# Editing an antibody Fv against a Legionella DUF1311 protein

The target was a DUF1311 domain-containing protein from Legionella, possibly just one domain of it. Its binding site was largely helical, mixing acidic side chains with nonpolar patches.

Target sequence: MINMKLKATLIACLSVLTLSSYANSSENKEVILQQCHDLASTVASLVSSQAKKTCAEKLVIASLHIDTAADWIVEDVHSAAKQELDNAIYSLQYAELNSCNRYIQISHSKLEAQRIKSLL

Starting Fv: VH: DVQLQESGPGLVKPSQSLSLTCSVTGYGPDKGFRENWIRQFPGNKLEWMGYINAFALTAYNPSLKNRVSITRDTSKNQFFLKLNSVTAEDTARYYCTRRSGTLFYWGQGTLVTVSA VL: DIVMTQSQKFMSTSVGDRVSITCKASQNVYNSLAWYQQKPGQSPKLLIYSASYRYTGVPDRFTGSGSGTDFTLTINNMKSEDLADYFCQQLLNGQLTFGAGTKLELK

The predicted pose of the binder on its target:
């Protein structure tokens, strides 16, 4: 009687913990993917404000790498996703340091790419 | 669900431009997708030509990048292939495709013949 | 450029056989590899994504394996409807490079 009551309580607690962990894990992946898509969109939106061709090209490259990182995250290949984010960060850093228009938003985008990478 | 359909002329003369349309119907995500052109030669070799993503950014096969352009008309839910300076070696079946995460969509393909 | 090599253009087989089709990448593509089946007059159909995950509706006799540079598509208990062309494709850095294909034929 007491052992069955304790077993039922432990099973219920484990079920709640596993459901919460599973929900958080799925939510975290979907949240990270949404953050990648939003960041890629933001970087793409900065392209049209660029006067220098090299600035526009670096921002296109960065946006494409962030988009590719999301593809790797879908496939659960975090090492490849991190490499794509690093490539984006290098391109954003170039734009940040080379008199590109909207440098504050470029700098913020670089920091956001670094933050997303740290979640992987 | 998403469906893709290619359309355009089936015959193009050498040195002219090939232009194809992909019409996208059905419901799907509006972010995090890529729309591709892929062609298949006689003898069945497949070649990826390029894509346009949800933000209209493009990437092209380096072997084609001086001849190919991909554009989109979002209001018509269509994207386009233009291939310049065609030769008989561009004769192929042309497919449009869409990938969204683990969802892969292919059109039926359209045959384009380049002949005098 | 990443080159995808399917070393056998043709493979002869019989119904009921276990068939293995190989694909080799010229550099590391991790697990980002797809396998397609194509029958005459049809568009390519996705069988396997991420090296080993079966696409929706694909029979479990199709299995994908490998990572890095060496990949295999295995068909267990081959059926007559499996006679087709098979292509591998990789997705590294946004390029979607295909192998030249392997045609599966009856002995």
């Amino acid at each position: 009687m007491i052992n069955m009551k304790l077993k039922a309580t432990l099973i219920a607690c484990l079920s709640v913990l596993t459901l919460s962990s599973y929900a958080n894990s799925s939510e975290n992946k979907e949240v990270i993917l949404q953050q990648c898509h939003d960041l890629a969109s933001t970087v793409a939106s900065l392209v049209s404000s660029q006067a220098k061709k090299t600035c526009a090209e670096k921002l296109v490259i960065a946006s494409l790498h962030i988009d590719t990182a999301a593809d790797w995250i879908v496939e659960d290949v975090h090492s490849a996703a991190k490499q794509e984010l690093d490539n984006a960060i290098y391109s954003l850093q170039y734009a940040e340091l080379n008199s590109c228009n909207r440098y504050i938003q470029i700098s913020h985008s670089k920091l956001e790419a670094q933050r997303i990478k740290s979640l992987l | 669900d998403v469906q893709l359909q290619e359309s355009g002329p089936g015959l193009v003369k050498p040195s002219q431009s090939l232009s194809l349309t992909c019409s996208v119907t059905g419901y799907g995500p509006d972010k995090g997708f890529r729309e591709n052109w892929i062609r298949q030669f006689p003898g069945n070799k497949l070649e990826w030509m390029g894509y346009i993503n949800a933000f209209a950014l493009t990437a092209y096969n380096p072997s084609l990048k001086n001849r190919v352009s991909i554009t989109r008309d979002t209001s018509k839910n269509q994207f386009f292939l233009k291939l310049n300076s065609v030769t008989a070696e561009d004769t192929a079946r042309y497919y449009c495709t869409r990938r969204s995460g683990t969802l892969f969509y292919w059109g039926q393909g359209t045959l384009v013949t380049v002949s005098a | 450029d990443i080159v995808m090599t399917q070393s056998q253009k043709f493979m002869s087989t019989s119904v009921g056989d276990r068939v293995s089709i190989t694909c080799k990448a010229s550099q590391n593509v991790y697990n980002s590899l797809a396998w397609y089946q194509q029958k005459p007059g049809q568009s390519p159909k996705l069988l396997i994504y991420s090296a080993s995950y079966r696409y929706t509706g694909v029979p479990d006799r199709f299995t994908g394996s490998g990572s890095g540079t060496d990949f295999t598509l295995t068909i267990n208990n081959m059926k007559s409807e499996d006679l087709a062309d098979y292509f591998c494709q990789q997705l590294l850095n946004g390029q979607l490079t295909f192998g030249a294909g392997t045609k599966l034929e009856l002995k």

All structures and binding effects described here were computed, not measured. Residues labelled heavy or light belong to the antibody and are numbered sequentially along each chain. Each variant was built on, and compared with, the best design so far, called the baseline.

## 1. Heavy Thr102Ser

Heavy Thr102, in CDR-H3, only grazed target Val74. The serine variant was a poorer predicted binder and was dropped. Ser102 made no lasting target contact, though so faint an interaction hardly explains the loss.

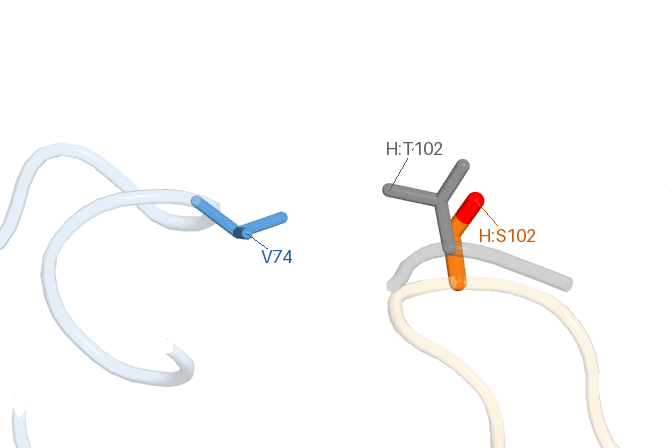
Heavy Thr102Ser beside target Val74, with the old side chain gray, the new one orange and target residues blue. Only one of the repeated predictions is pictured each time, with dashes for its possible hydrogen bonds; some don't hold up in repeat predictions, and the text doesn't count them.

## 2. Heavy Gly32Tyr

Heavy Gly32, in CDR-H1, brushed target His37. Tyrosine brought a predicted gain and entered the baseline. It packed against His37 and hydrogen-bonded to target Gln34 and Asp38. Filling space that glycine left empty probably outweighed losing heavy Lys31's salt bridge to Asp38 and light Ser50's packing against target Glu75.

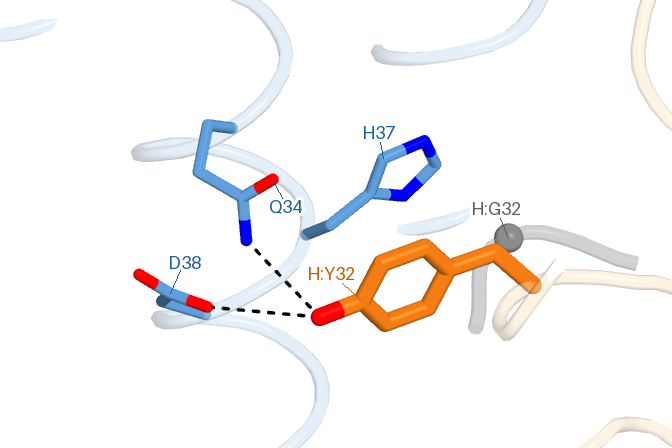
Heavy Gly32Tyr with target Gln34, His37 and Asp38.

## 3. Light Ser32Thr

In CDR-L1, light Ser32 lay against target Trp72. With threonine, the Fv was a better predicted binder and became the baseline. Thr32 kept that contact, its extra methyl perhaps fitting the indole more snugly. Elsewhere, heavy Arg99 gained packing and a salt bridge with target Asp71, and light Tyr30 reached target Ser79, while light Leu92 stopped packing against Trp72.

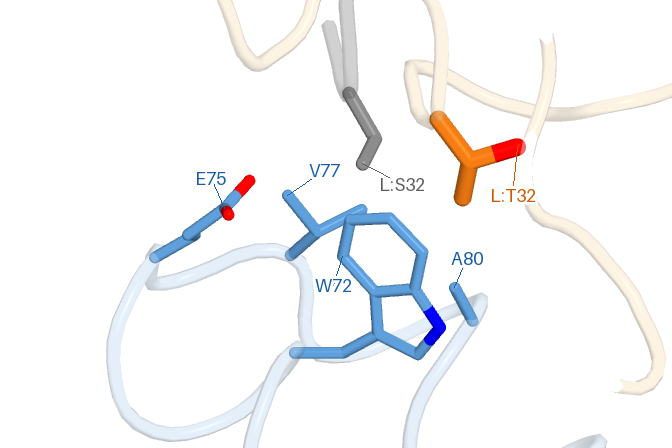
Light Ser32Thr with target Trp72, Glu75, Val77 and Ala80.

## 4. Heavy Ser100Gln

Heavy Ser100, in CDR-H3, had no stable contact with the target. Glutamine gave a predicted loss and was discarded. It did not engage the target either, but neighbouring heavy Arg99 lost its hold on target Asp71, and light Asn31 came off target Val77. The longer side chain may have disturbed the loop.

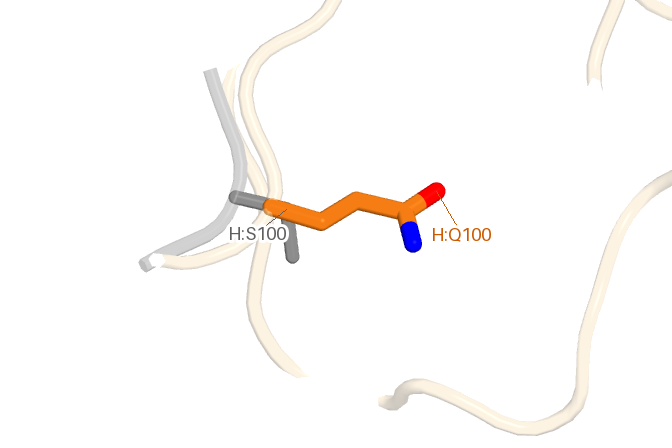
Heavy Ser100Gln, with no target residue near enough to draw.

## 5. Heavy Leu57Phe

Heavy Leu57, in CDR-H2, nestled against target Ala44, Val60 and Leu64. Phenylalanine made a far poorer predicted binder, so leucine stayed. The variant could not be placed reliably on the target, leaving no contacts to interpret. A rigid ring may be too bulky for this aliphatic patch.

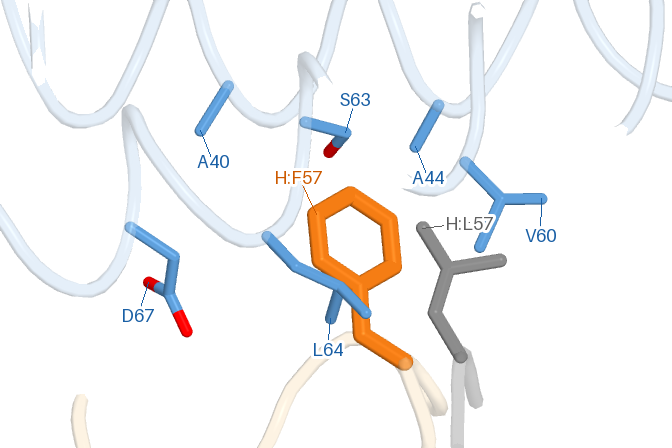
Heavy Leu57Phe, overlaid on the baseline pose, with target Ala40, Ala44, Val60, Ser63, Leu64 and Asp67.

## 6. Heavy Arg34Lys + heavy Phe55Leu

Heavy Arg34, in CDR-H1, formed salt bridges with target Asp67 and Asp71, while heavy Phe55, in CDR-H2, covered target Ala40, Ser41 and Ala44. Together the edits produced a predicted gain, and both were carried forward.

Lys34 preserved the salt bridges, and Leu55 still rested on Ala40 and Ser41. Neither Leu55 nor heavy Leu57 now packed against Ala44, and heavy Arg99 lost its salt bridge to Asp71. These contacts do not explain the gain, and neither edit was tested alone.

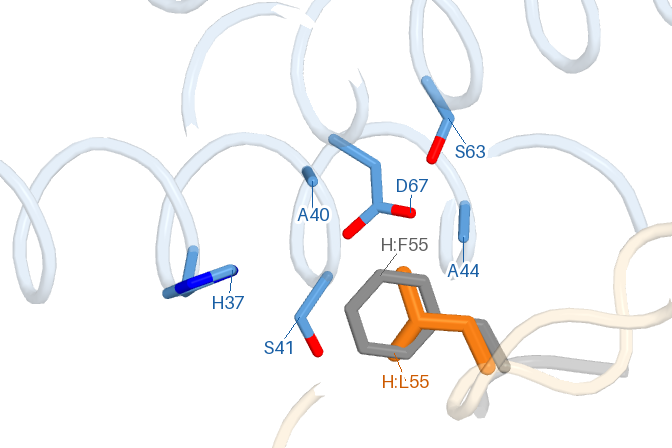
Heavy Phe55Leu with target His37, Ala40, Ser41, Ala44, Ser63 and Asp67.

## 7. Heavy Thr102Ser

This edit recurred on the current baseline, where heavy Thr102 skimmed target Val74 and Glu75. Predicted binding was essentially unchanged, and threonine remained. Serine kept only a glancing contact with Glu75. Taken with variant 1, this suggests a peripheral position where the methyl's value depends on its surroundings.

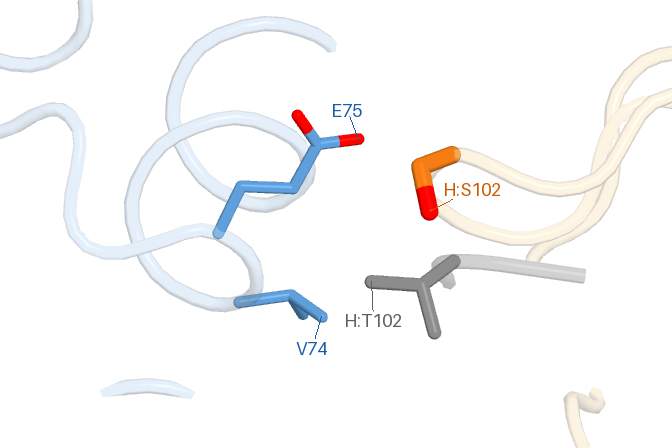
Heavy Thr102Ser with target Val74 and Glu75.

## 8. Heavy Tyr51Val

Heavy Tyr51, in CDR-H2, leaned on target Leu64. The valine variant, a poorer predicted binder, was set aside. Val51 made no persistent target contact, presumably being too short, and new packing between heavy Lys34 and target Asp67 apparently did not compensate.

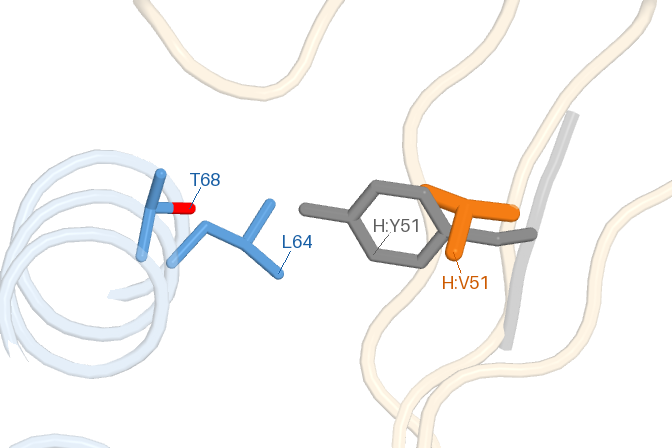
Heavy Tyr51Val with target Leu64 and Thr68.

## 9. Heavy Phe104His

Heavy Phe104, in CDR-H3, lay just within reach of target Glu75. Histidine led to a predicted loss and was not kept. His104 no longer engaged the target. Heavy Arg99 traded its salt bridge with Glu75 for one with target Asp71, against which it no longer packed. The phenyl ring may have helped position that arginine.

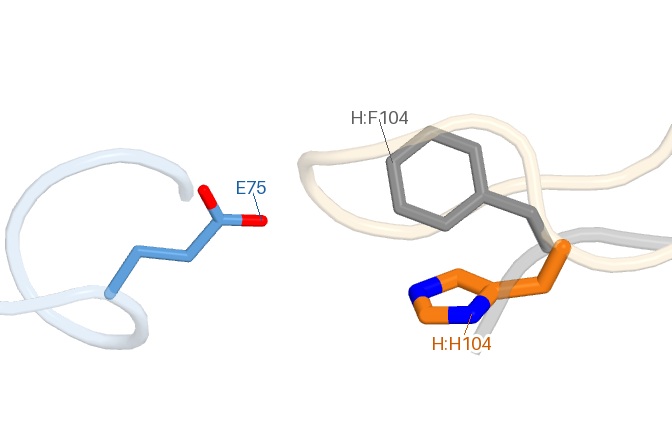
Heavy Phe104His beside target Glu75.

## 10. Heavy Tyr51Gln

Here glutamine replaced heavy Tyr51, the ring resting on target Leu64. The result was a poorer predicted binder, and tyrosine stayed. Like valine, glutamine had no lasting target contact, suggesting that Leu64 needs a side chain with both reach and a broad nonpolar face. Heavy Arg99 shifted as in variant 9, light Ser50 lost its hydrogen bond to target Glu75, and heavy Thr102 picked up target Trp72.

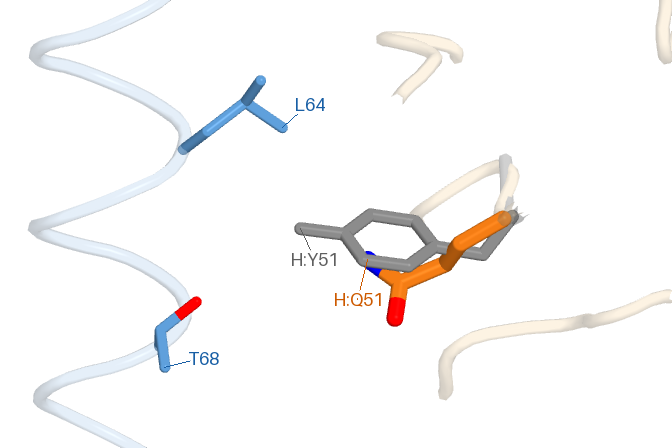
Heavy Tyr51Gln with target Leu64 and Thr68.

## 11. Heavy Asn53Leu

Heavy Asn53, in CDR-H2, hydrogen-bonded to target Asp67. Leucine caused a large predicted loss and was rejected. It packed against Asp67 and target Leu64, and heavy Leu57 regained target Ala44. However, covering a carboxylate with hydrocarbon while removing its hydrogen-bond donor probably cost much more than the packing returned.

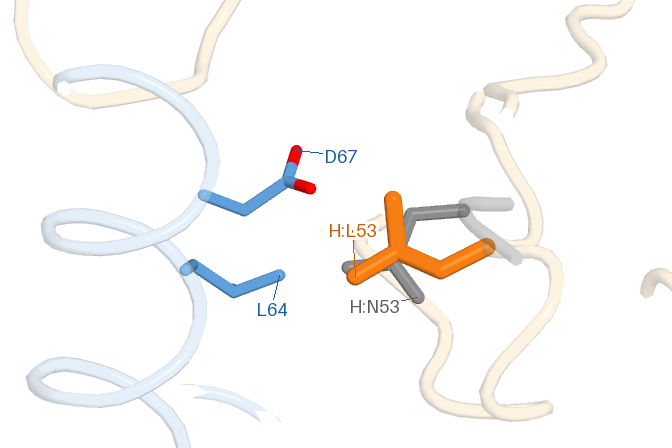
Heavy Asn53Leu with target Leu64 and Asp67.

## 12. Light Leu91Ser

Light Leu91, in CDR-L3, pressed against target Trp72. Serine yielded a better predicted binder, which became the baseline. Ser91 still touched Trp72, and light Leu92 gained a backbone hydrogen bond to it and packing against target Ala80. Heavy Arg99 recovered its salt bridge with target Asp71, although light Asn93 lost a backbone hydrogen bond to target Glu84. The smaller side chain may have let the loop settle around the tryptophan.

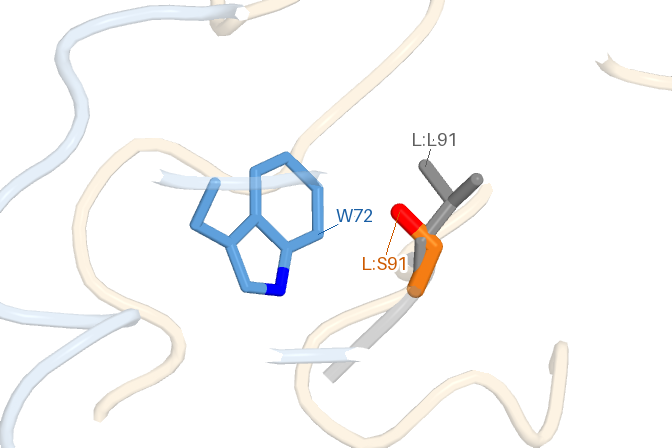
Light Leu91Ser beside target Trp72.

## 13. Heavy Thr58Trp

Heavy Thr58, in CDR-H2, made only fleeting contact with target Leu64. Tryptophan left predicted binding about level and was not adopted. Despite its size, it merely grazed target Val60 and Leu64, suggesting that this position faces largely away from the interface.

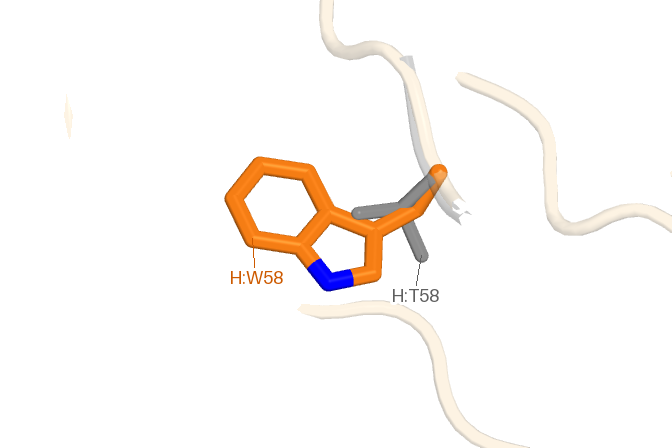
Heavy Thr58Trp, with no target residue near enough to draw.

## 14. Light Leu92Thr

Light Leu92, in CDR-L3, packed against target Ala80 and hydrogen-bonded to target Trp72 through its backbone. Threonine brought no clear predicted gain or loss, so the baseline stood. The hydrogen bond survived while the packing disappeared, implying that the leucine side chain contributed little.

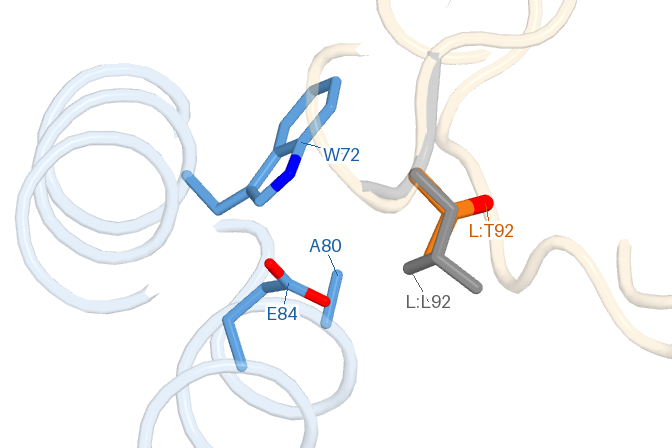
Light Leu92Thr with target Trp72, Ala80 and Glu84.

## 15. Heavy Tyr32Ser + light Ser91Tyr

Heavy Tyr32 packed against target His37 and hydrogen-bonded to target Gln34, while light Ser91 touched target Trp72. The combination was a poorer predicted binder, and neither edit was kept.

Heavy Ser32 retained His37 but hydrogen-bonded to target Asp67 instead of Gln34. Light Tyr91 left Trp72 to pack against and hydrogen-bond with target Glu75. Among other shifts, light Tyr30 moved from target Ser79 and Gln83 towards Trp72 and Val77. Both edits reversed size changes that had earlier brought predicted gains, so either or both could be responsible.

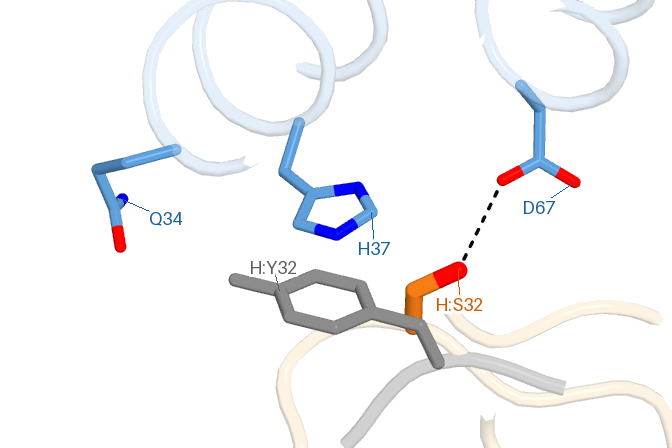
Heavy Tyr32Ser with target Gln34, His37 and Asp67.

## The final design

Variant 12 was the best overall, a far better predicted binder than the starting Fv, with a confidently modelled interface. It carried heavy Gly32Tyr + Arg34Lys + Phe55Leu and light Ser32Thr + Leu91Ser.

Final Fv: VH: DVQLQESGPGLVKPSQSLSLTCSVTGYGPDKYFKENWIRQFPGNKLEWMGYINALALTAYNPSLKNRVSITRDTSKNQFFLKLNSVTAEDTARYYCTRRSGTLFYWGQGTLVTVSA VL: DIVMTQSQKFMSTSVGDRVSITCKASQNVYNTLAWYQQKPGQSPKLLIYSASYRYTGVPDRFTGSGSGTDFTLTINNMKSEDLADYFCQQSLNGQLTFGAGTKLELK

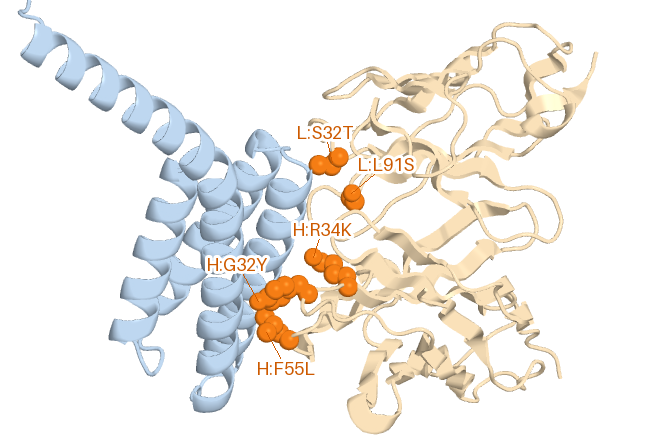
The final complex, with the target pale blue, the Fv pale orange and side chains that differ from the start as orange spheres.

## What this target wants from a binder

The predictions favored positive charges and hydrogen-bond donors along the target's acidic stretch: heavy Lys34 at Asp67 and Asp71, heavy Arg99 at Asp71 and Glu75, heavy Asn53 at Asp67, and light Ser50 at Glu75.

They favored tyrosine at heavy 32, against target Gln34 and His37, and at heavy 51, against target Leu64. Leucine suited heavy 57, on target Val60 and Leu64, and was accommodated at heavy 55, on target Ala40 and Ser41. Around target Trp72, compact light Thr32 and Ser91 did best, alongside the backbone hydrogen bond from light 92, with light Tyr30 covering target Ser79, Ala80 and Gln83.

Above all, the predictions argued against an aromatic ring at heavy 57 and a nonpolar replacement for heavy Asn53. They also disfavored giving up the ring at heavy 51, and the edits tried at heavy 100 and 104, which barely met the target, if at all, yet appeared to support Arg99.